Side-chain swaps in a minibinder against accessory gene regulator protein C

The target was accessory gene regulator protein C from Marinilactibacillus psychrotolerans, possibly a single domain of it.

Target sequence: MRVLGILLDNAIEEADMSRRKEVIIGFVQRNDKLIIEIINHTDKENIPVSKIFRDGYTTKMNKGENRGKGLAIVSNIVKDTPQLALHTRHQSGQFYQILEIWNKL

Starting binder: DDELTARMRVPIERVGGKRPLDVELYFPKPKSKRKRRAKRRILKAAALIASLIPKRLAKDAEDDDEDDEDVEAEVRVHEIDEDD

This is the structural model for those sequences.
């Protein structure tokens, strides 16, 4: 799936620039929904907790090299795909991309 | 509501100029038919991600000429008897 590839690319790039060079992927299967959490550490300033609770919140990794490419593509795909939802959070030096996939719809 | 969780850890640190890609996947032991079905769905998703990771690491590290021989993904499944 193209969305997963783009999310992984972003997480790997950010993790590679951080002190903790790893990506954590959480899987949660609930009822008719699979949740995939892609988590990496970021050494960029501690993100205030207040930024993590905005539904539909997008924190773009606005770097010149990949600005507007990966995350914009993902946003468009998610908008056009009713069974997908994407949430992004920054919390305590960790970056979360949370992809929800409904089994039907 | 049967919830099943799993966690995959993907180290990306280079060792000796290569990325030792040893991916680990941890499951609680499924105790019901619903949890076994959920485990199967998570395994499919994890396998998809594991198939993508070597290409993404190679893309980040090098050009396409390397054949991806230096990057290898291996999914290990550990069933853990956890309290729900």
């Amino acid at each position: 799936m193209r969305v997963l590839g783009i999310l992984l690319d972003n997480a790997i790039e950010e993790a590679d620039m951080s002190r903790r060079k790893e990506v954590i992927i959480g899987f949660v299967q609930r009822n008719d929904k699979l949740i995939i959490e892609i988590i990496n550490h970021t050494d960029k300033e501690n993100i205030p907790v207040s930024k993590i609770f905005r539904d539909g919140y997008t924190t773009k990794m606005n770097k010149g090299e990949n600005r507007g490419k990966g995350l914009a593509i993902v946003s468009n795909i998610v908008k056009d795909t009713p069974q997908l939802a994407l949430h992004t959070r920054h919390q305590s030096g960790q970056f979360y991309q949370i992809l929800e996939i409904w089994n039907k719809l | 509501d049967d919830e099943l969780t799993a966690r995959m850890r993907v180290p990306i640190e280079r060792v000796g100029g290569k990325r030792p890609l040893d991916v680990e996947l941890y499951f609680p032991k499924p105790k019901s038919k619903r949890k076994r079905r959920a485990k199967r769905r998570i395994l499919k998703a994890a396998a998809l991600i594991a198939s993508l990771i070597p290409k993404r690491l190679a893309k980040d590290a090098e050009d396409d000429d390397e054949d991806d021989e230096d990057v290898e993904a291996e999914v290990r499944v550990h069933e853990i008897d956890e309290d729900d």

Every structure and effect described here was computed, with no laboratory measurement.

1. The first candidate carried D1H+A6Y+R9W+A45L. Binder A6, in the first strand, hydrogen-bonded to the backbone of target F27 and, like helical A45, touched its side chain. R9 formed a salt bridge with target E22, while D1 had no steady partner. The complex was predicted to be far looser than the starting one. No reliable pose emerged, perhaps because the larger residues crowded target F27.

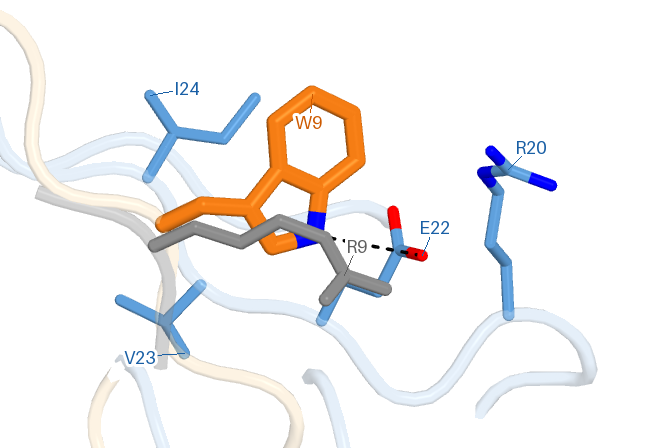
R9W near target E22 and I24, with the old side chain gray, the new one orange and target residues blue. Dashes in these pictures mark polar contacts in a single prediction; the text counts only contacts that most of the models share.

2. I42F+R56K+L57V replaced helical I42, which lay against target F27 and Q29, and two loop residues: R56, paired with target D9, and L57, touching target I12. Predicted binding fell sharply, and the binder could not be placed with confidence. Phenylalanine may have been too bulky beside target F27.

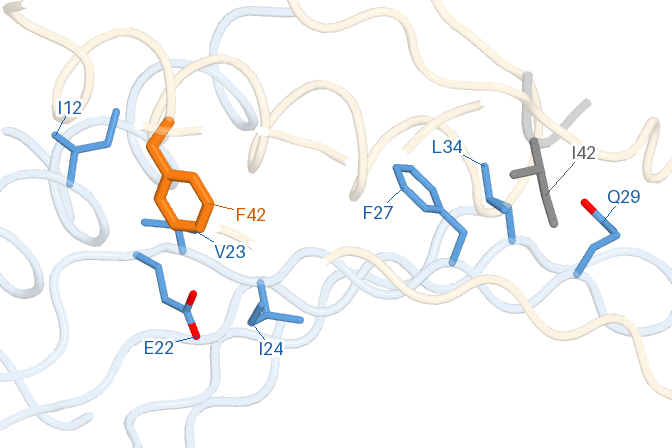
I42F overlaid on the earlier pose, with target F27, Q29 and L34.

3. In P11H+A46G+I49V, the original P11 grazed target K21 and E22, A46 touched target F27, and I49 contacted target L8, I25 and F27. Per the model, recognition was probably impaired. H11 remained peripheral, G46 only brushed F27, and V49 exchanged target I25 for target L4. The smaller side chains plausibly underfilled this hydrophobic patch.

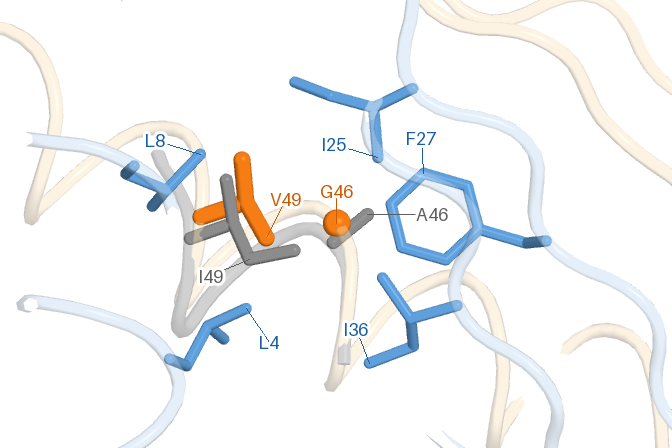
I49V and A46G with target L4, L8, I25 and F27.

4. D2E+T5R+R56K changed D2, which skimmed target Q29 to N31, T5, which rested on target V28, and R56, the partner of target D9. The complex was predicted to be tighter, and this candidate became the working design. E2 joined R5 on target V28, K56 formed a salt bridge with target E13, and binder E3 and R41 gained hydrogen bonds to target Q29. Better anchoring at the start of the strand may have helped, although no swap was isolated.

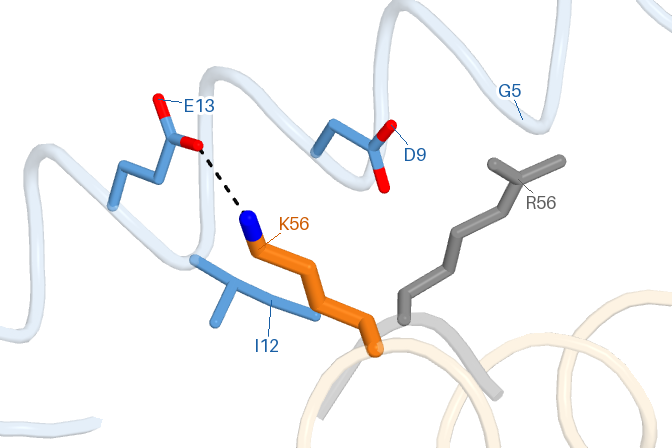
R56K with target G5, D9, I12 and E13.

5. D1N+E3S+L48S+L52M altered E3, backbone-bonded to target Q29 and touching target R30, and L52, which covered target L4 and L8. D1 and L48 made only glancing contacts. Expected binding dropped steeply, with no dependable pose. Removing acidic groups near target R30, or hydrophobic bulk from the binder helix, could explain this.

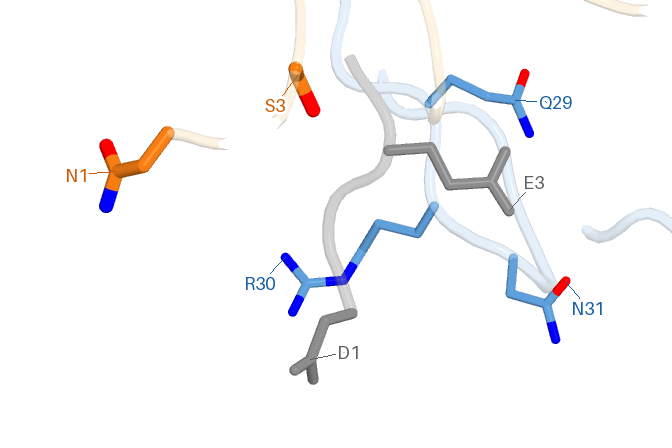
E3S and D1N overlaid on the earlier pose, with target Q29, R30 and N31.

6. R5V+I12V+A46F replaced R5 on target V28, A46 on target F27, and binder I12, a loop residue nestled among target I12, A15, D16 and K21. The model suggested poorer recognition than with the working design. V5 and F46 made only faint contact, V12 lost target D16, and the backbone bond from binder E3 to target Q29 disappeared. The phenyl ring apparently added no useful packing.

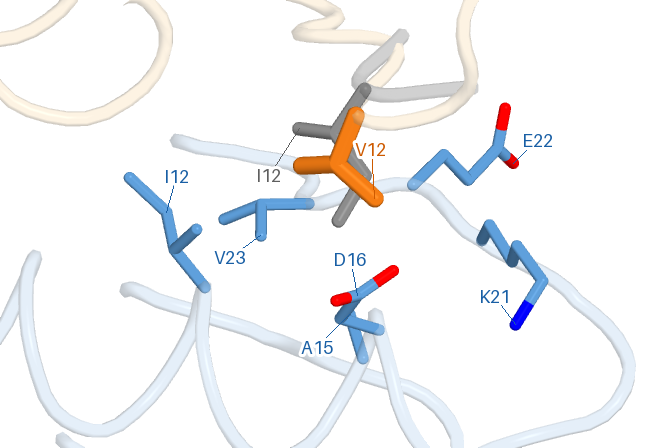
I12V with target I12, A15, D16 and K21.

7. R7Q+I12V+A46T shortened binder I12 again and changed R7, which lay on target I24, and A46 beside target F27. The complex was predicted to be much looser, and its geometry was uncertain. As glycine, phenylalanine and threonine at binder position 46 all accompanied losses, alanine may fit that space best.

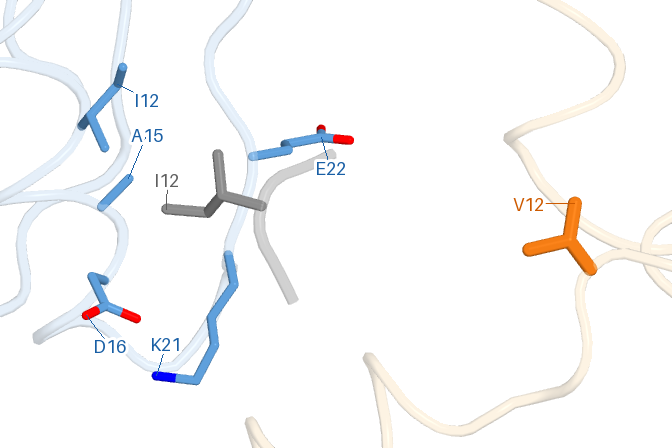
I12V overlaid on the earlier pose, with target I12, A15, D16 and K21.

8. E3T+R9I+I12L+E24D changed E3 at target Q29 and R30, R9 at target E22 and I24, and binder I12 in its recess by target A15 and K21. Binder E24 had no steady partner. Predicted binding rose, making this the working design. T3 kept the backbone bond to target Q29 and packed against that residue. I9 stayed on target I24 without the salt bridge, and L12 additionally reached target E22. Branched, strand-favoring residues and a better-filled recess may have outweighed the loss of binder R41's hydrogen bonds to target Q29 and N103.

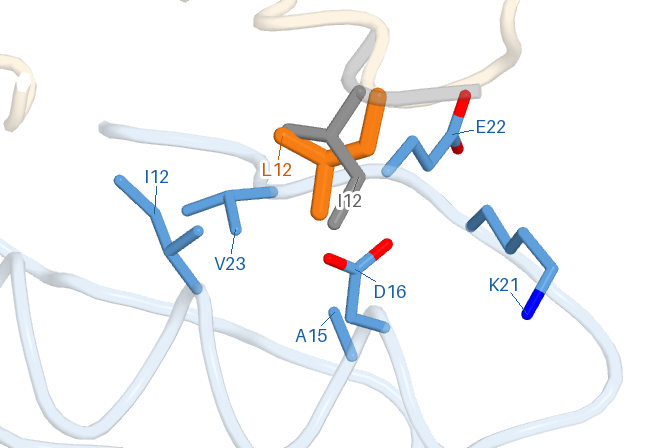
I12L with target I12, A15, D16, K21 and E22.

9. R34S+A38Y+R41E+L52M lay entirely in the binder's first helix. A38 touched target Q29, L52 covered target L4 and L8, and both arginines were marginal contacts. Recognition was probably severely impaired, according to the model, which found no convincing pose. Tyrosine may have crowded target Q29, although L52M was also shared with candidate 5.

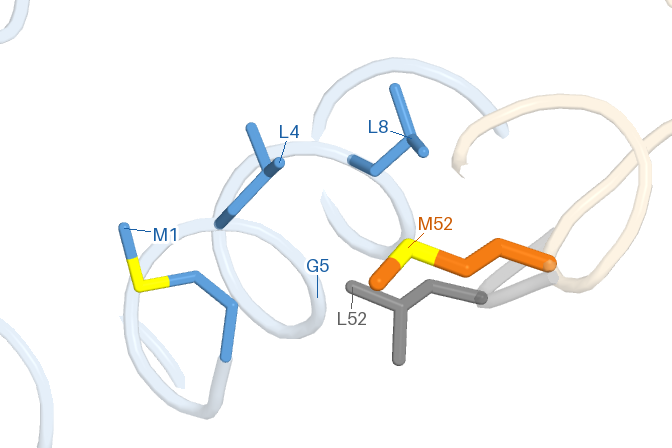
L52M with target M1, L4, G5 and L8.

10. L25F+P54E+L57R replaced L25, which reached target F27 from the second strand, and P54 and L57, both against target I12. The complex was predicted to be looser. None of the new residues held a steady contact, although binder I53 now touched target I12. Salt bridges from binder R5 to target E37 and binder R19 to target D16 were also lost. Charged side chains probably made poor cover for an isoleucine.

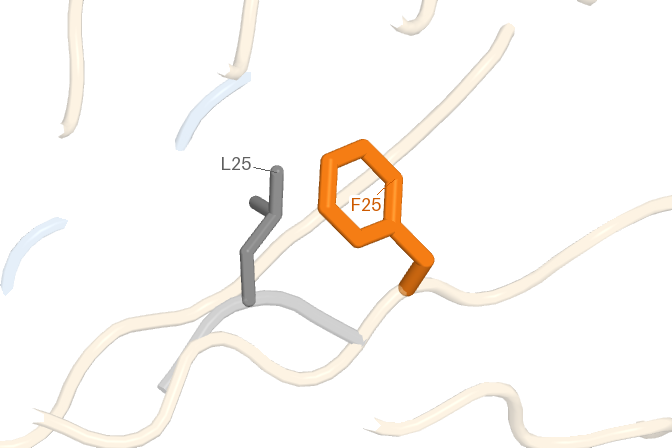
L25F with the old binder overlaid on the new pose and no target residue close enough to draw.

11. A6W+R7Y+R41N+L57M changed A6 on target F27, R7 on target I24, R41 at the fringe of target Q29, and L57 on target I12. Expected binding declined steeply. W6 kept its backbone bond but lost side-chain packing, Y7 only grazed the target, and M57 disengaged. N41 hydrogen-bonded to target Q29, but binder T3 no longer did. The large rings likely disturbed the pairing of the strands.

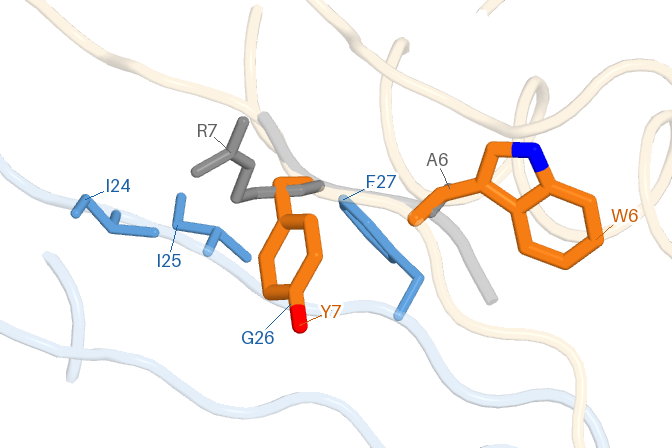
A6W and R7Y with target I24, I25, G26 and F27.

12. L4V+I49V+D65G altered binder L4, backbone-bonded to target Q29, I49 on target L8, I25 and F27, and D65, which had no steady partner. Per the model, recognition probably suffered. V4 retained its bond, but binder E2, T3 and R5 lost contacts. V49 again gave up target I25, as in candidate 3, suggesting that isoleucine's extra reach mattered.

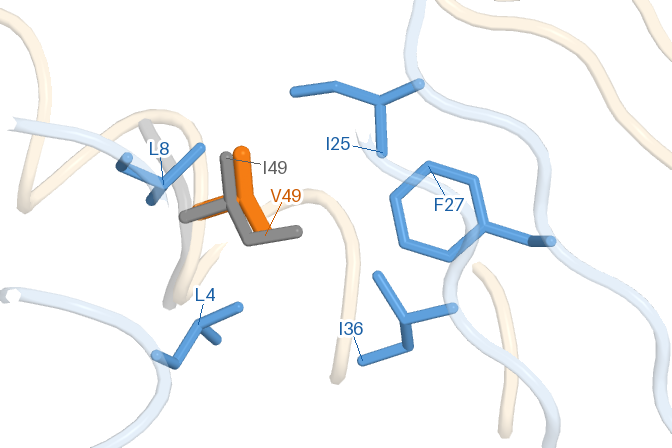
I49V with target L4, L8, I25 and F27.

13. R19Q+L25D+A38M replaced R19, paired with target D16, L25 on target F27, and A38 on target Q29. A far looser complex was predicted, without a trustworthy pose. Losing the ion pair and placing a carboxylate beside an aromatic ring were both plausible costs.

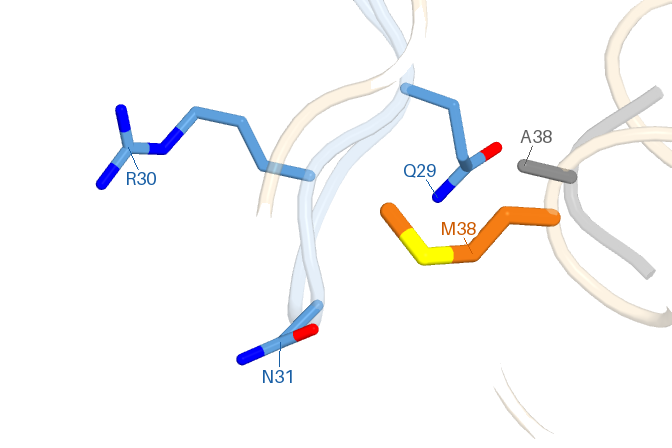
A38M with target Q29, R30 and N31.

14. L4R+P11M+R34S changed binder L4, backbone-bonded to target Q29, along with P11 and R34, which brushed target K21 and N31, respectively. Computed binding fell sharply, and no pose was reliable. The former contacts did not explain so large an effect.

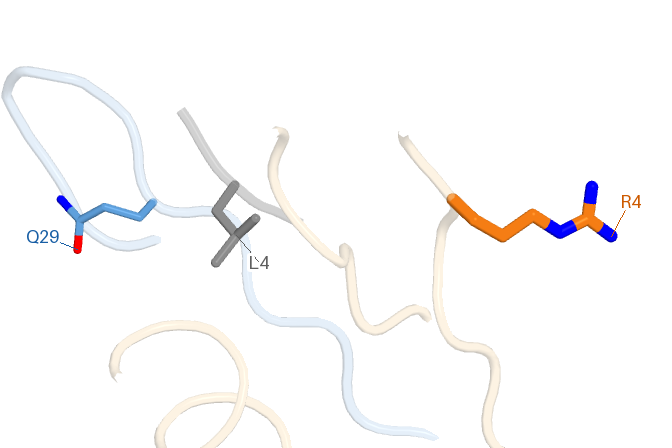
L4R overlaid on the earlier pose, with target Q29.

15. E2I+A6T+L48F replaced E2 on target V28, A6 on target F27, and L48, which skimmed target M1 and L4. The model indicated much poorer recognition and left the placement unresolved. Like tyrosine and tryptophan earlier, threonine may have been too large for binder position 6.

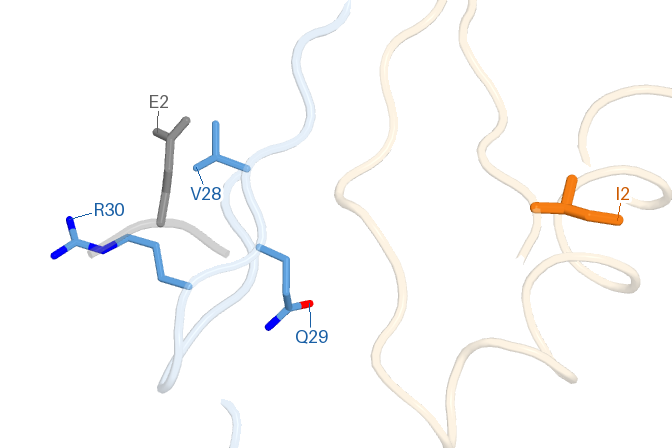
E2I overlaid on the earlier pose, with target V28, Q29 and R30.

16. M8K+R41Y+L57V changed M8, which bonded to the backbone of target I25 and packed against I25 and F27. R41 lay loosely by target Q29, and L57 touched target I12. The complex was expected to be far looser, and no credible pose was obtained. Burying a lysine charge in the hydrophobic patch was a likely penalty.

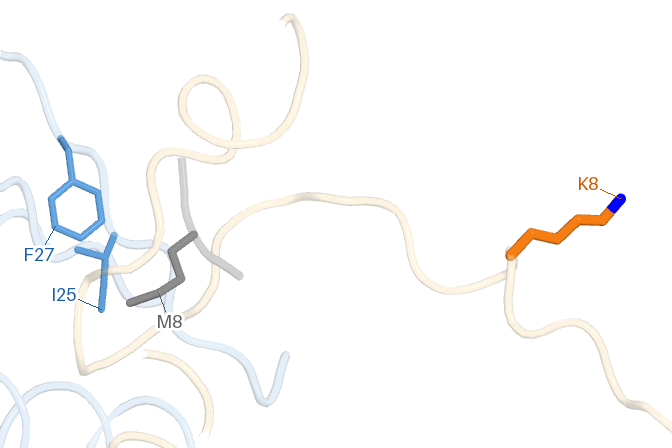
M8K overlaid on the earlier pose, with target I25 and F27.

17. L4Y+R7L+R19I+A38I altered binder L4 and A38 at target Q29, R7 on target I24, and R19, paired with target D16. Predicted binding decreased. Y4, L7 and I38 preserved their contacts, but I19 had none, and binder E2, T3 and R5 lost interactions. Removal of the salt bridge and fraying of the strand's start may both have contributed.

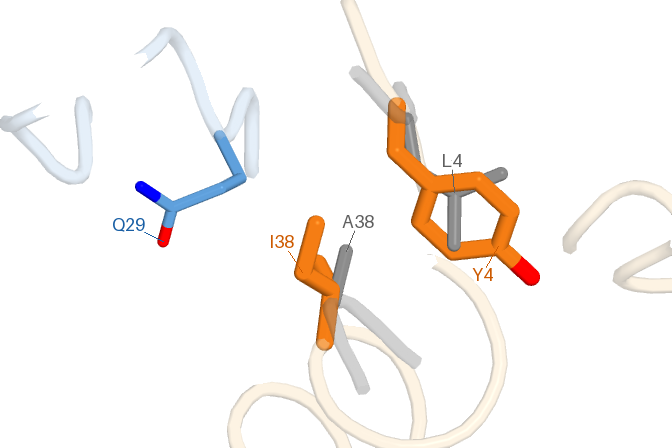
L4Y and A38I with target Q29.

The best design was candidate 8, carrying D2E+E3T+T5R+R9I+I12L+E24D+R56K. It had a confidently modelled interface and was predicted to bind far better than the starting binder.

Final binder: DETLRARMIVPLERVGGKRPLDVDLYFPKPKSKRKRRAKRRILKAAALIASLIPKKLAKDAEDDDEDDEDVEAEVRVHEIDEDD

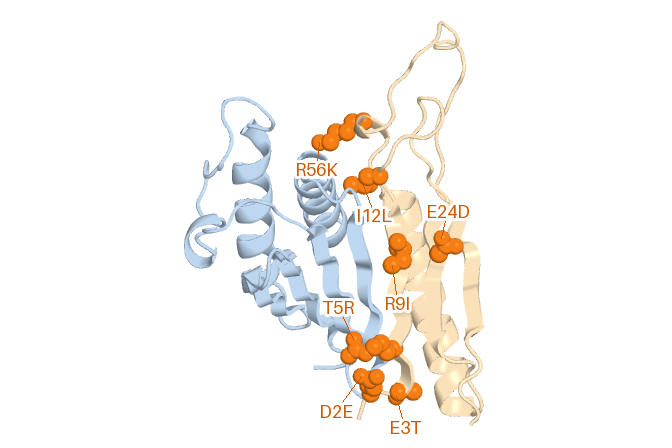
The final complex, with the target pale blue, the binder pale orange and side chains that differ from the start as orange spheres.

Because swaps came in groups, the preferences at single positions remain inferences. The predictions favored a binder strand paired along target V23 to Q29, with backbone bonds from binder T3, L4, A6, M8 and V10, followed by L12 bonding to target K21. They also favored close hydrophobic cover of target F27, I25 and L8, with alanine at binder positions 6, 45 and 46 and larger nonpolar residues at 8, 25, 42, 49 and 52. Binder L12, P54 and L57 covered target I12. Charge suited the rim, where binder D1, R5 and R19 paired with target R30, E37 and D16. The predictions argued against bulky or charged replacements around target F27, shortening binder positions 12 or 49 to valine, and adding charge beside target I12.